# Minibinder substitutions against the flagellar chaperone FliS

The target is the flagellar secretion chaperone FliS from Pseudomonadota, which holds flagellin subunits until they are exported. The binder is a 92-residue minibinder built from three helices.

Target sequence: MNGLQAYQRVNTQTSIVDADPHKLIQLLYDGALERINMAKARMQAKDFEGKGRLISKTMEIVGGLRSFLDFEKGGELAERLETLYDYMERTLFEANRYNDAAKLDEVARLLRQIKEGWDGIRGEVLSGQQAAV

Starting binder sequence: MSKKDKFLSPEIIAFLIGGLIFFLKMMEEAKKSDDKEEVKEYLKAAKEKYKEQKKLKKKYGKDNPIVDKLFKIVLDFLEDLMDYMKEKIEKL

Predicted complex (target, then binder):
């Protein structure tokens, strides 16, 4: 099975039941992690312009996550995470300015930790105990 | 627009999810491929997905800044995917 066939299978499996806001947030975390990996590869290849674009887009995702979480949860979850979001944005800025791959690794670590917590909350939302849609 | 109308309906959420899943899956497949013509096929599919998502952004984001921003994020991911594919095609 090639990649187009694999994509088509995934696309046909997506339904409105699976189209909940918490799944969207999980995918935004996954996208941010992938973009960080791409930025590290560009930095290693000394493509600093491409790296800078990818880091800037990653900062936009972090901002989007804050806005979306405020909308969906009335700000409670985003408030708990605000210090981490601020730290991640500052750390991304510094990683870009100083071409510091370790700072990119640190942001990736934090995103994975937040995502793991979010994956557990998604199960509770689907059961209806914490659904605030 | 009222809060109950076009704002983050299940339909809109499904379109956004579809775009992000496409990005993640096709990025994985493009990274694995060593076949130039296969990656060219992936790029064609990515361009088609980008056009589809752009139409959705215009349709659903016109009166909702949050929806507009989310579709912009998806479009930006698809641009990164296409850029990666173009560079890989040049290297293969």
């Amino acid at each position: 099975m090639n990649g187009l066939q694999a994509y088509q299978r995934v696309n046909t499996q997506t339904s409105i039941v699976d189209a909940d806001p918490h799944k969207l947030i999980q995918l935004l975390y996954d996208g941010a992690l992938e973009r960080i990996n791409m930025a590290k590869a560009r930095m290693q290849a000394k493509d600093f312009e491409g790296k800078g674009r990818l880091i800037s887009k990653t900062m936009e995702i972090v901002g989007g996550l804050r806005s979306f979480l405020d909308f969906e949860k009335g700000g409670e979850l985003a408030e708990r995470l605000e210090t981490l979001y601020d730290y991640m944005e500052r750390t991304l800025f510094e990683a870009n300015r100083y071409n510091d791959a370790a700072k990119l690794d640190e942001v990736a670590r934090l995103l994975r930790q937040i995502k793991e917590g979010w994956d557990g909350i998604r199960g509770e939302v689907l059961s209806g105990q914490q659904a605030a849609v | 627009m009222s809060k109950k109308d076009k704002f983050l309906s299940p339909e809109i959420i499904a379109f956004l999810i579809g775009g992000l899943i496409f990005f993640l899956k096709m990025m994985e497949e493009a990274k694995k491929s060593d076949d130039k013509e296969e990656v060219k096929e992936y790029l064609k599919a990515a361009k088609e997905k980008y056009k589809e998502q752009k139409k959705l952004k215009k349709k659903y984001g016109k009166d909702n800044p949050i929806v507009d921003k989310l579709f912009k994020i998806v479009l930006d991911f698809l641009e990164d995917l296409m850029d990666y594919m173009k560079e890989k095609i040049e290297k293969l």

All structures here are models, and whether each substitution helped or hurt binding was computed, never tested at the bench.

The site on the target is a largely helical surface. Its greasy parts are formed by L24, L27 and L28, by I61 and F68, and by Y7 near the N-terminus. Charged residues surround them: E34, R35 and R42 on one side, K57 and E60 on another. In the starting model, binder helix 1 (roughly residues 10 to 32) lay along the target's leucines. Helix 3 (roughly 66 to 90) ran past F68, I61 and R35, and helix 2 touched the target's N-terminal segment around G3 and Y7. Each mutant below was compared with the parent sequence, meaning the best design so far.

## F77L

F77 sits in binder helix 3, where its aromatic ring rested against the target's G31, R35 and I61. The substitution exchanged it for the smaller, aliphatic leucine.

The mutant was predicted to be a stronger binder, and L77 was carried forward. In its model, L77 kept contact only with the target's R35, while the backbone of neighbouring D76 gained a hydrogen bond to that same arginine. Leucine's smaller size may have let the helix settle more favourably here, though a shorter contact list does not by itself explain a gain.

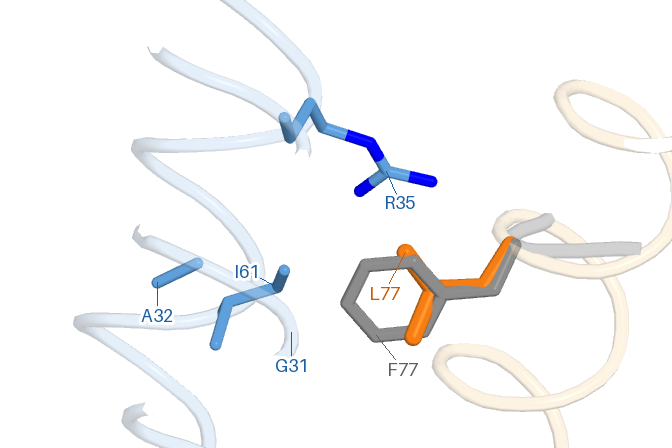
F77L in close-up, with the old side chain in gray, the new one in orange and the target's G31, A32, R35 and I61 in blue. The close-ups each come from a single predicted structure, whose polar contacts are dashed; the text follows the consensus of the predictions, so the two can differ.

## K3W/L24Y/K31N

This mutant combined three substitutions. K3, in the N-terminal loop, only brushed the target's F71. L24, in helix 1, lay against the target's D30. K31, near the end of helix 1, formed a salt bridge with the target's E34.

Predicted binding was far weaker, so the parent sequence stayed as it was. The model gave no trustworthy placement for the mutant, so the new contacts of W3, Y24 and N31 cannot be described. Asparagine has no charge to pair with E34, which may have contributed, but the substitutions were not separated.

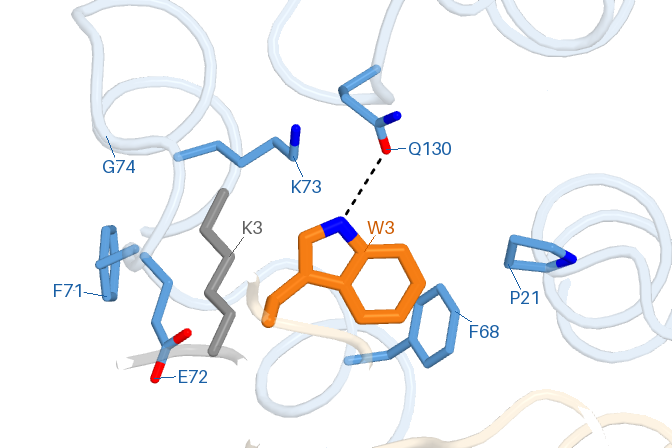
K3W in close-up, with the target's P21, F68, F71, E72, K73, G74 and Q130.

## A14G/K31I

A14 lies early in helix 1, in light contact with the target's T14, S15 and A19. K31 again started from its salt bridge with the target's E34. The substitutions placed glycine at 14 and isoleucine at 31.

The mutant was expected to be a much weaker binder and was not adopted. G14 stayed only lightly in touch with A19, and I31 found no lasting partner on the target, although binder I21 newly reached the target's T14. Loss of the charge pairing with E34 is a plausible cause. Glycine also tends to loosen helices, so the blame cannot be assigned to either substitution.

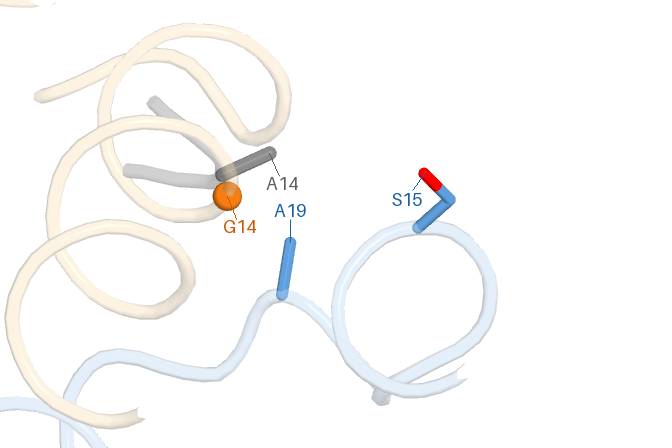
A14G in close-up, with the target's S15 and A19.

## K69M

K69, in helix 3, lay against the target's G64 and hydrogen-bonded to S67. Methionine is similar in length but has no charge.

Predicted affinity was essentially unchanged, and the parent sequence kept its lysine. M69 still rested on G64 but no longer bonded to S67. The likely reading is that methionine's apolar contact roughly made up for the missing polar one.

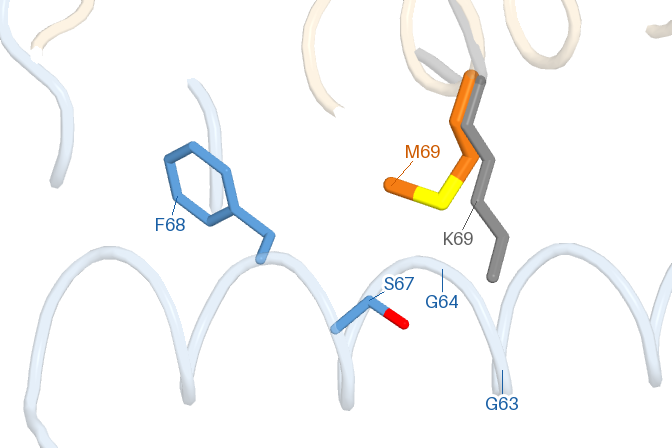
K69M in close-up, with the target's G63, G64, S67 and F68.

## E29W/I73N/E87Y

Three positions changed together. E29, in helix 1, touched the target's G3. I73, in helix 3, packed against the target's I61. E87, near the end of helix 3, formed a salt bridge with the target's R42.

The result was a large predicted loss, and none of the substitutions was kept. No reliable arrangement of the complex emerged, so what W29, N73 and Y87 would touch is unknown. Putting polar asparagine opposite apolar I61 is a reasonable suspect, but it was not tested apart from the others.

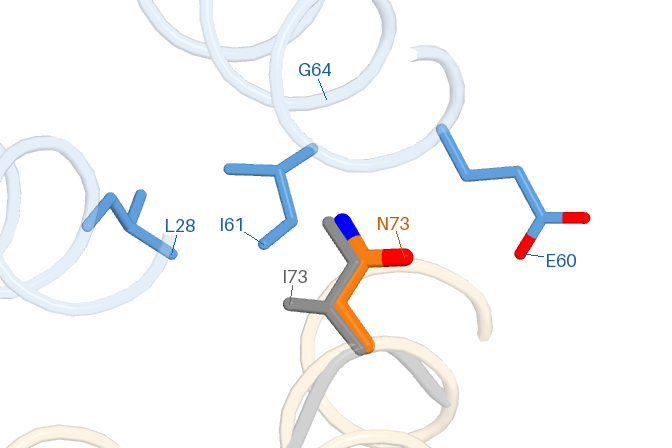
I73N laid onto the earlier design's pose, with the target's L28, E60, I61 and G64.

## L70E

L70 sits in helix 3 with its side chain against the target's F68. The substitution replaced this apolar residue with a negatively charged glutamate.

Predicted binding was far weaker, and L70 remained in the parent sequence. The modelled complex was too uncertain to show where E70 would go. Because this was a single substitution, the loss belongs to it, probably because a charged group is a poor match for the phenylalanine ring.

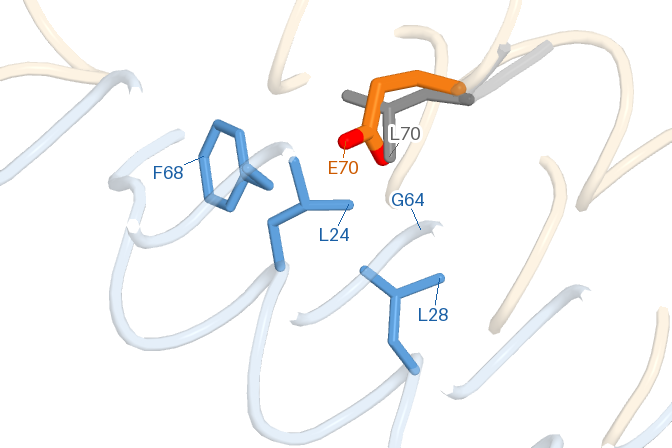
L70E laid onto the earlier design's pose, with the target's L24, L28, G64 and F68.

## D76Q

D76, in helix 3, held the target's R35 through a backbone hydrogen bond, while its negative side chain sat uncomfortably close to the target's E60. Glutamine removes that charge.

Even so, the mutant was predicted to be a weaker binder, and D76 was retained. Q76 kept the backbone bond to R35, packed on K57 and gained a hydrogen bond to E60. Elsewhere, binder I17 lost A19, I21 lost V10, and Y42 lost its hydrogen bond to the backbone of G3. One inference is that a negative charge near the target's basic R35 and K57 is worth more than relief from E60.

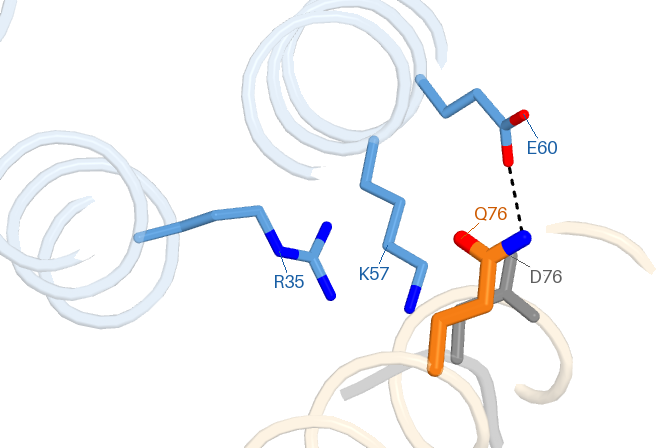
D76Q in close-up, with the target's R35, K57 and E60.

## D80Y

D80, one turn further along helix 3, formed salt bridges with the target's R35 and K57 and also packed on M38. Tyrosine is larger and uncharged.

Predicted affinity was far lower, and the substitution was dropped. The model could not place the mutant dependably, so Y80 has no contacts to report. The loss fits the chemistry that was removed: a tyrosine cannot form salt bridges with two basic residues.

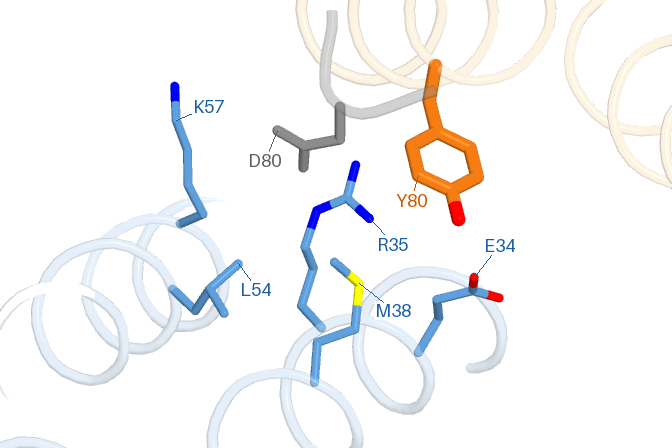
D80Y in close-up, with the target's E34, R35, M38, L54 and K57.

## E29D

E29, in helix 1, lay against the target's G3. Aspartate keeps the negative charge on a shorter side chain.

No clear change in binding was predicted, and the parent sequence kept glutamate. D29 turned to the target's Y7, packing on it and forming a hydrogen bond, and binder A45 gained contact with L4. Against that, I21 and K25 both lost V10, and Y42 lost its hydrogen bond to the backbone of G3. These gains and losses may simply have offset one another.

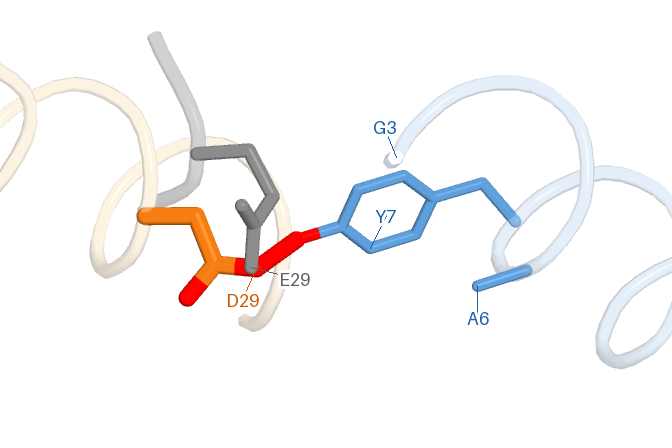
E29D in close-up, with the target's G3, A6 and Y7.

## I66F

I66 sits at the start of helix 3, where it touched the target's F71. Phenylalanine is bulkier and aromatic.

The mutant was expected to bind more strongly, and F66 joined L77 in the parent sequence. F66 packed on the target's S67 and F68 instead of F71. Nearby, binder K3 formed a salt bridge with E72, and K6 hydrogen-bonded to the backbone of S67, while I17 lost A19 and K69 lost G64. The larger apolar ring probably suits the surface around F68.

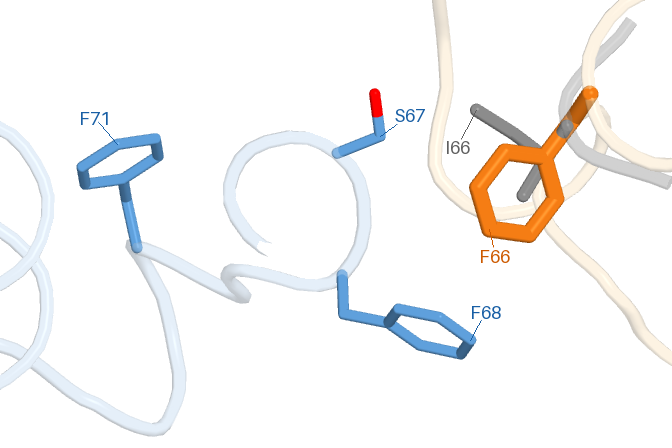
I66F in close-up, with the target's S67, F68 and F71.

## E87Q

E87, near the end of helix 3, formed a salt bridge with the target's R42. Glutamine is close in size but neutral.

Predicted binding held level, so glutamate stayed. Q87 only grazed R42, as expected without a charge to pair with it. The salt bridge therefore seems to add little to the prediction.

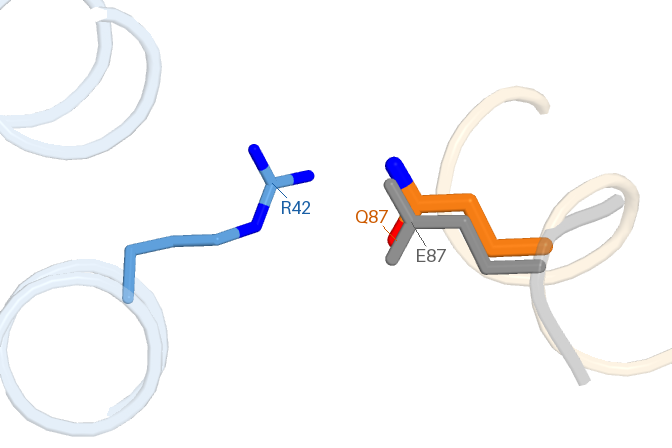
E87Q in close-up, with the target's R42.

## L24M

L24, in helix 1, lay against the target's D30. Methionine is also apolar, but longer and more flexible.

The substitution brought a predicted loss, and L24 was kept. M24 still packed on D30, and binder L77 picked up contact with G31, while Y42 lost its hydrogen bond to the backbone of G3. These modest shifts do not clearly explain the result.

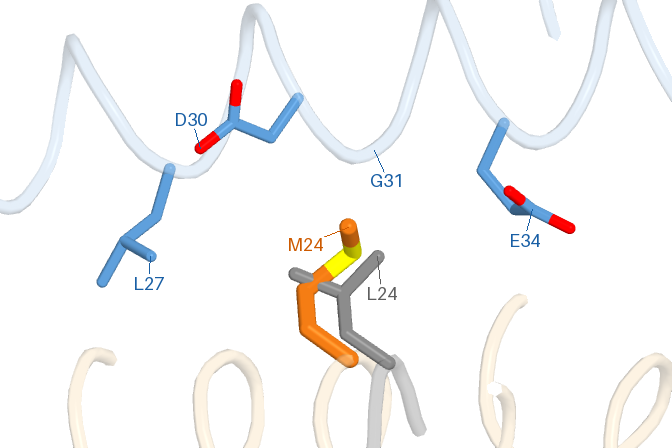
L24M in close-up, with the target's L27, D30, G31 and E34.

## F15L/K69M

F15, in helix 1, had no steady contact with the target. K69, in helix 3, now hydrogen-bonded to S67 and to the backbone of G63. The mutant carried leucine at 15 and methionine at 69.

It was predicted to be a stronger binder, and both substitutions entered the parent sequence. L15 still made no steady contact, while M69 packed on the target's G64 in place of the hydrogen bonds. K69M alone had been neutral before F66 was present, so the gain could come from F15L, from the changed surroundings of position 69, or from the pair together.

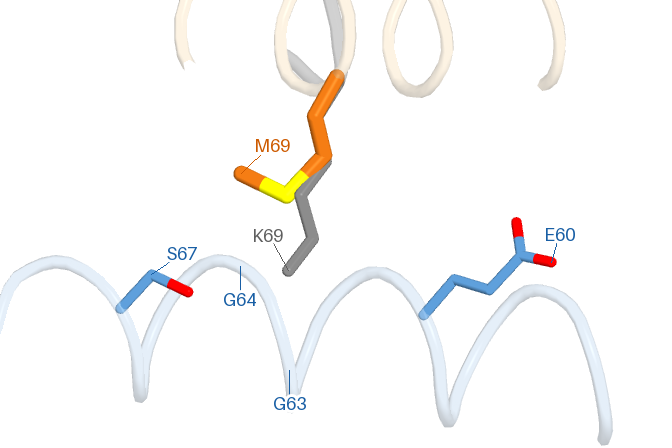
K69M in close-up, with the target's E60, G63, G64 and S67.

## I17V/E48M

I17, in the middle of helix 1, packed on the target's K23, L24 and L27. E48, in helix 2, had no steady partner. Valine is slightly smaller than isoleucine, and methionine replaces a charge with an apolar chain.

The predicted effect was negligible, and neither substitution was taken up. V17 kept its old neighbours and added A19, while M48 packed on L4 and Y7. Binder K25 gained Q13, M26 gained V10 and E41 gained N2, but Y42 lost G3. The new contacts brought no evident benefit, and the model does not show why.

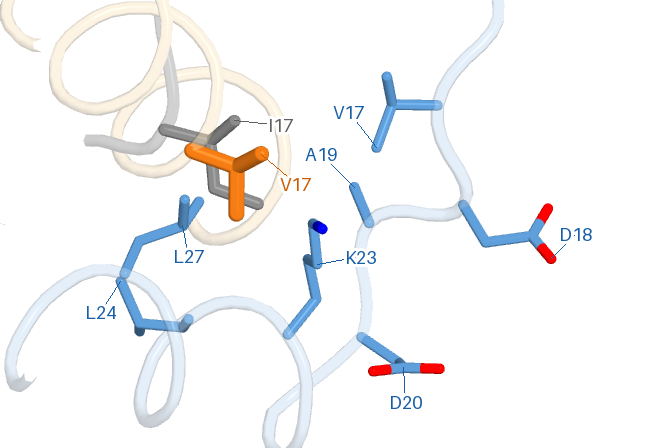
I17V in close-up, with the target's V17, D18, A19, D20, K23, L24 and L27.

## I13L/I21A/E48M

I13, early in helix 1, packed on the target's A19, D20, P21 and A131. I21, further along that helix, packed on L27. E48, in helix 2, still had no steady contact. They became leucine, alanine and methionine.

Predicted affinity was higher, and all three substitutions were carried forward. L13 exchanged A131 for L24, A21 moved from L27 to T14, and M48 packed on L4 and Y7. Binder I17 gained A19, M26 gained V10, and E29 formed a salt bridge with R9, while Y42 lost G3. Better apolar packing is a fair inference, but the share of each substitution remains unknown.

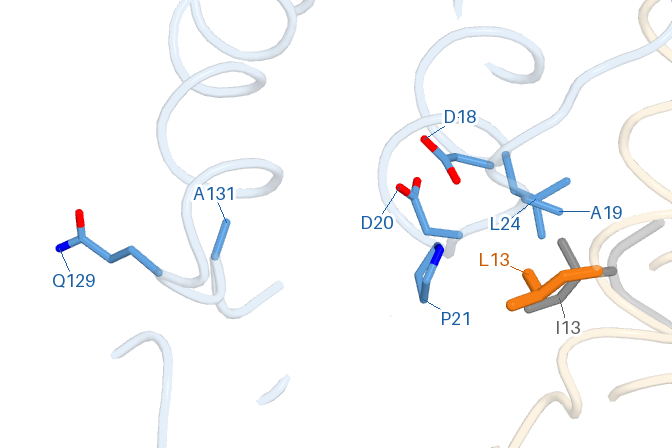
I13L in close-up, with the target's D18, A19, D20, P21, L24, Q129 and A131.

## I17V

I17 now packed on the target's I16, A19, K23, L24 and L27. Valine was substituted on its own.

The mutant was predicted to bind about as well as the parent sequence, which kept isoleucine. V17 lost I16 but held the other contacts. The two side chains are similar enough in size and polarity to serve this surface almost equally.

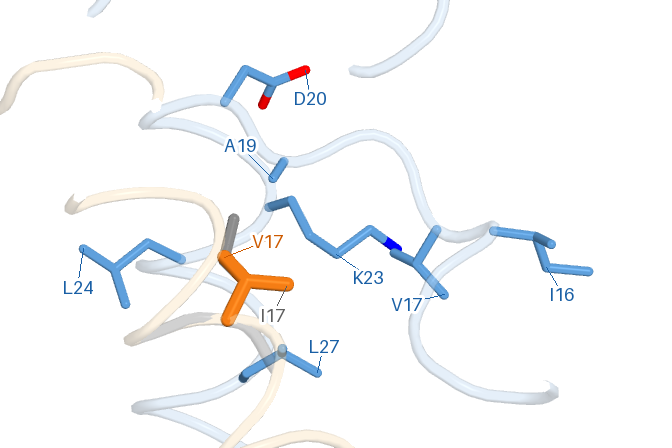
I17V in close-up, with the target's I16, V17, A19, D20, K23, L24 and L27.

## The final sequence

The best design carried I13L, F15L, I21A, E48M, I66F, K69M and F77L. It was predicted to be a far stronger binder than the starting sequence, with a well-defined modelled interface.

Final binder sequence: MSKKDKFLSPEILALLIGGLAFFLKMMEEAKKSDDKEEVKEYLKAAKMKYKEQKKLKKKYGKDNPFVDMLFKIVLDLLEDLMDYMKEKIEKL

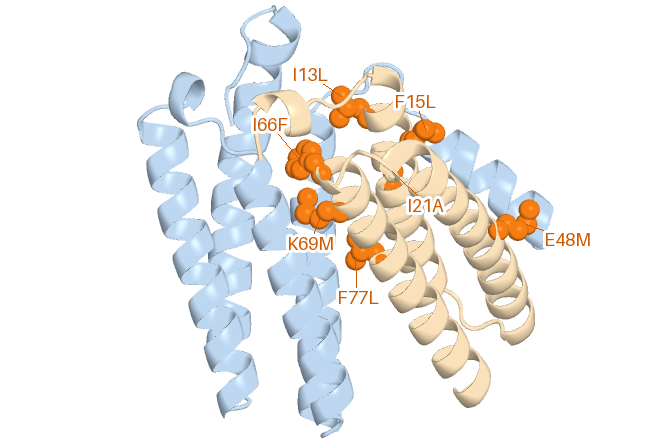
The whole final complex, with the target in pale blue, the binder in pale orange and the side chains that differ from the start as orange spheres.

## What this target wants from a binder

The predictions favor an apolar face on helix 1 against the target's A19, P21, L24 and L27. Position 17 accepts isoleucine or valine, and leucine at 24 is preferred to methionine. Leucine at 13 and alanine at 21 arrived in a successful combination with M48, so their separate values are open. L16, L20, F22 and F23 also line this interface but were never varied.

On helix 3, the predictions favor apolar side chains facing F68: leucine at 70, where glutamate was very costly, and phenylalanine at 66. Leucine is preferred to phenylalanine at 77. Methionine at 69 is at least tolerated. I73 suits I61, though its replacement was tried only alongside other changes.

Charge matters most near R35 and K57, where aspartate is favored at 76 and 80. K31 faces E34 and is best left alone, since both mutants that altered it fell sharply, though each carried other changes. By contrast, the salt bridge from E87 to R42 looks dispensable, and position 29 accepts either acidic residue.

The main things to avoid are a charge against F68 and the loss of acidic side chains beside R35 and K57. Added contacts alone are a poor guide: several mutants gained them without any predicted improvement.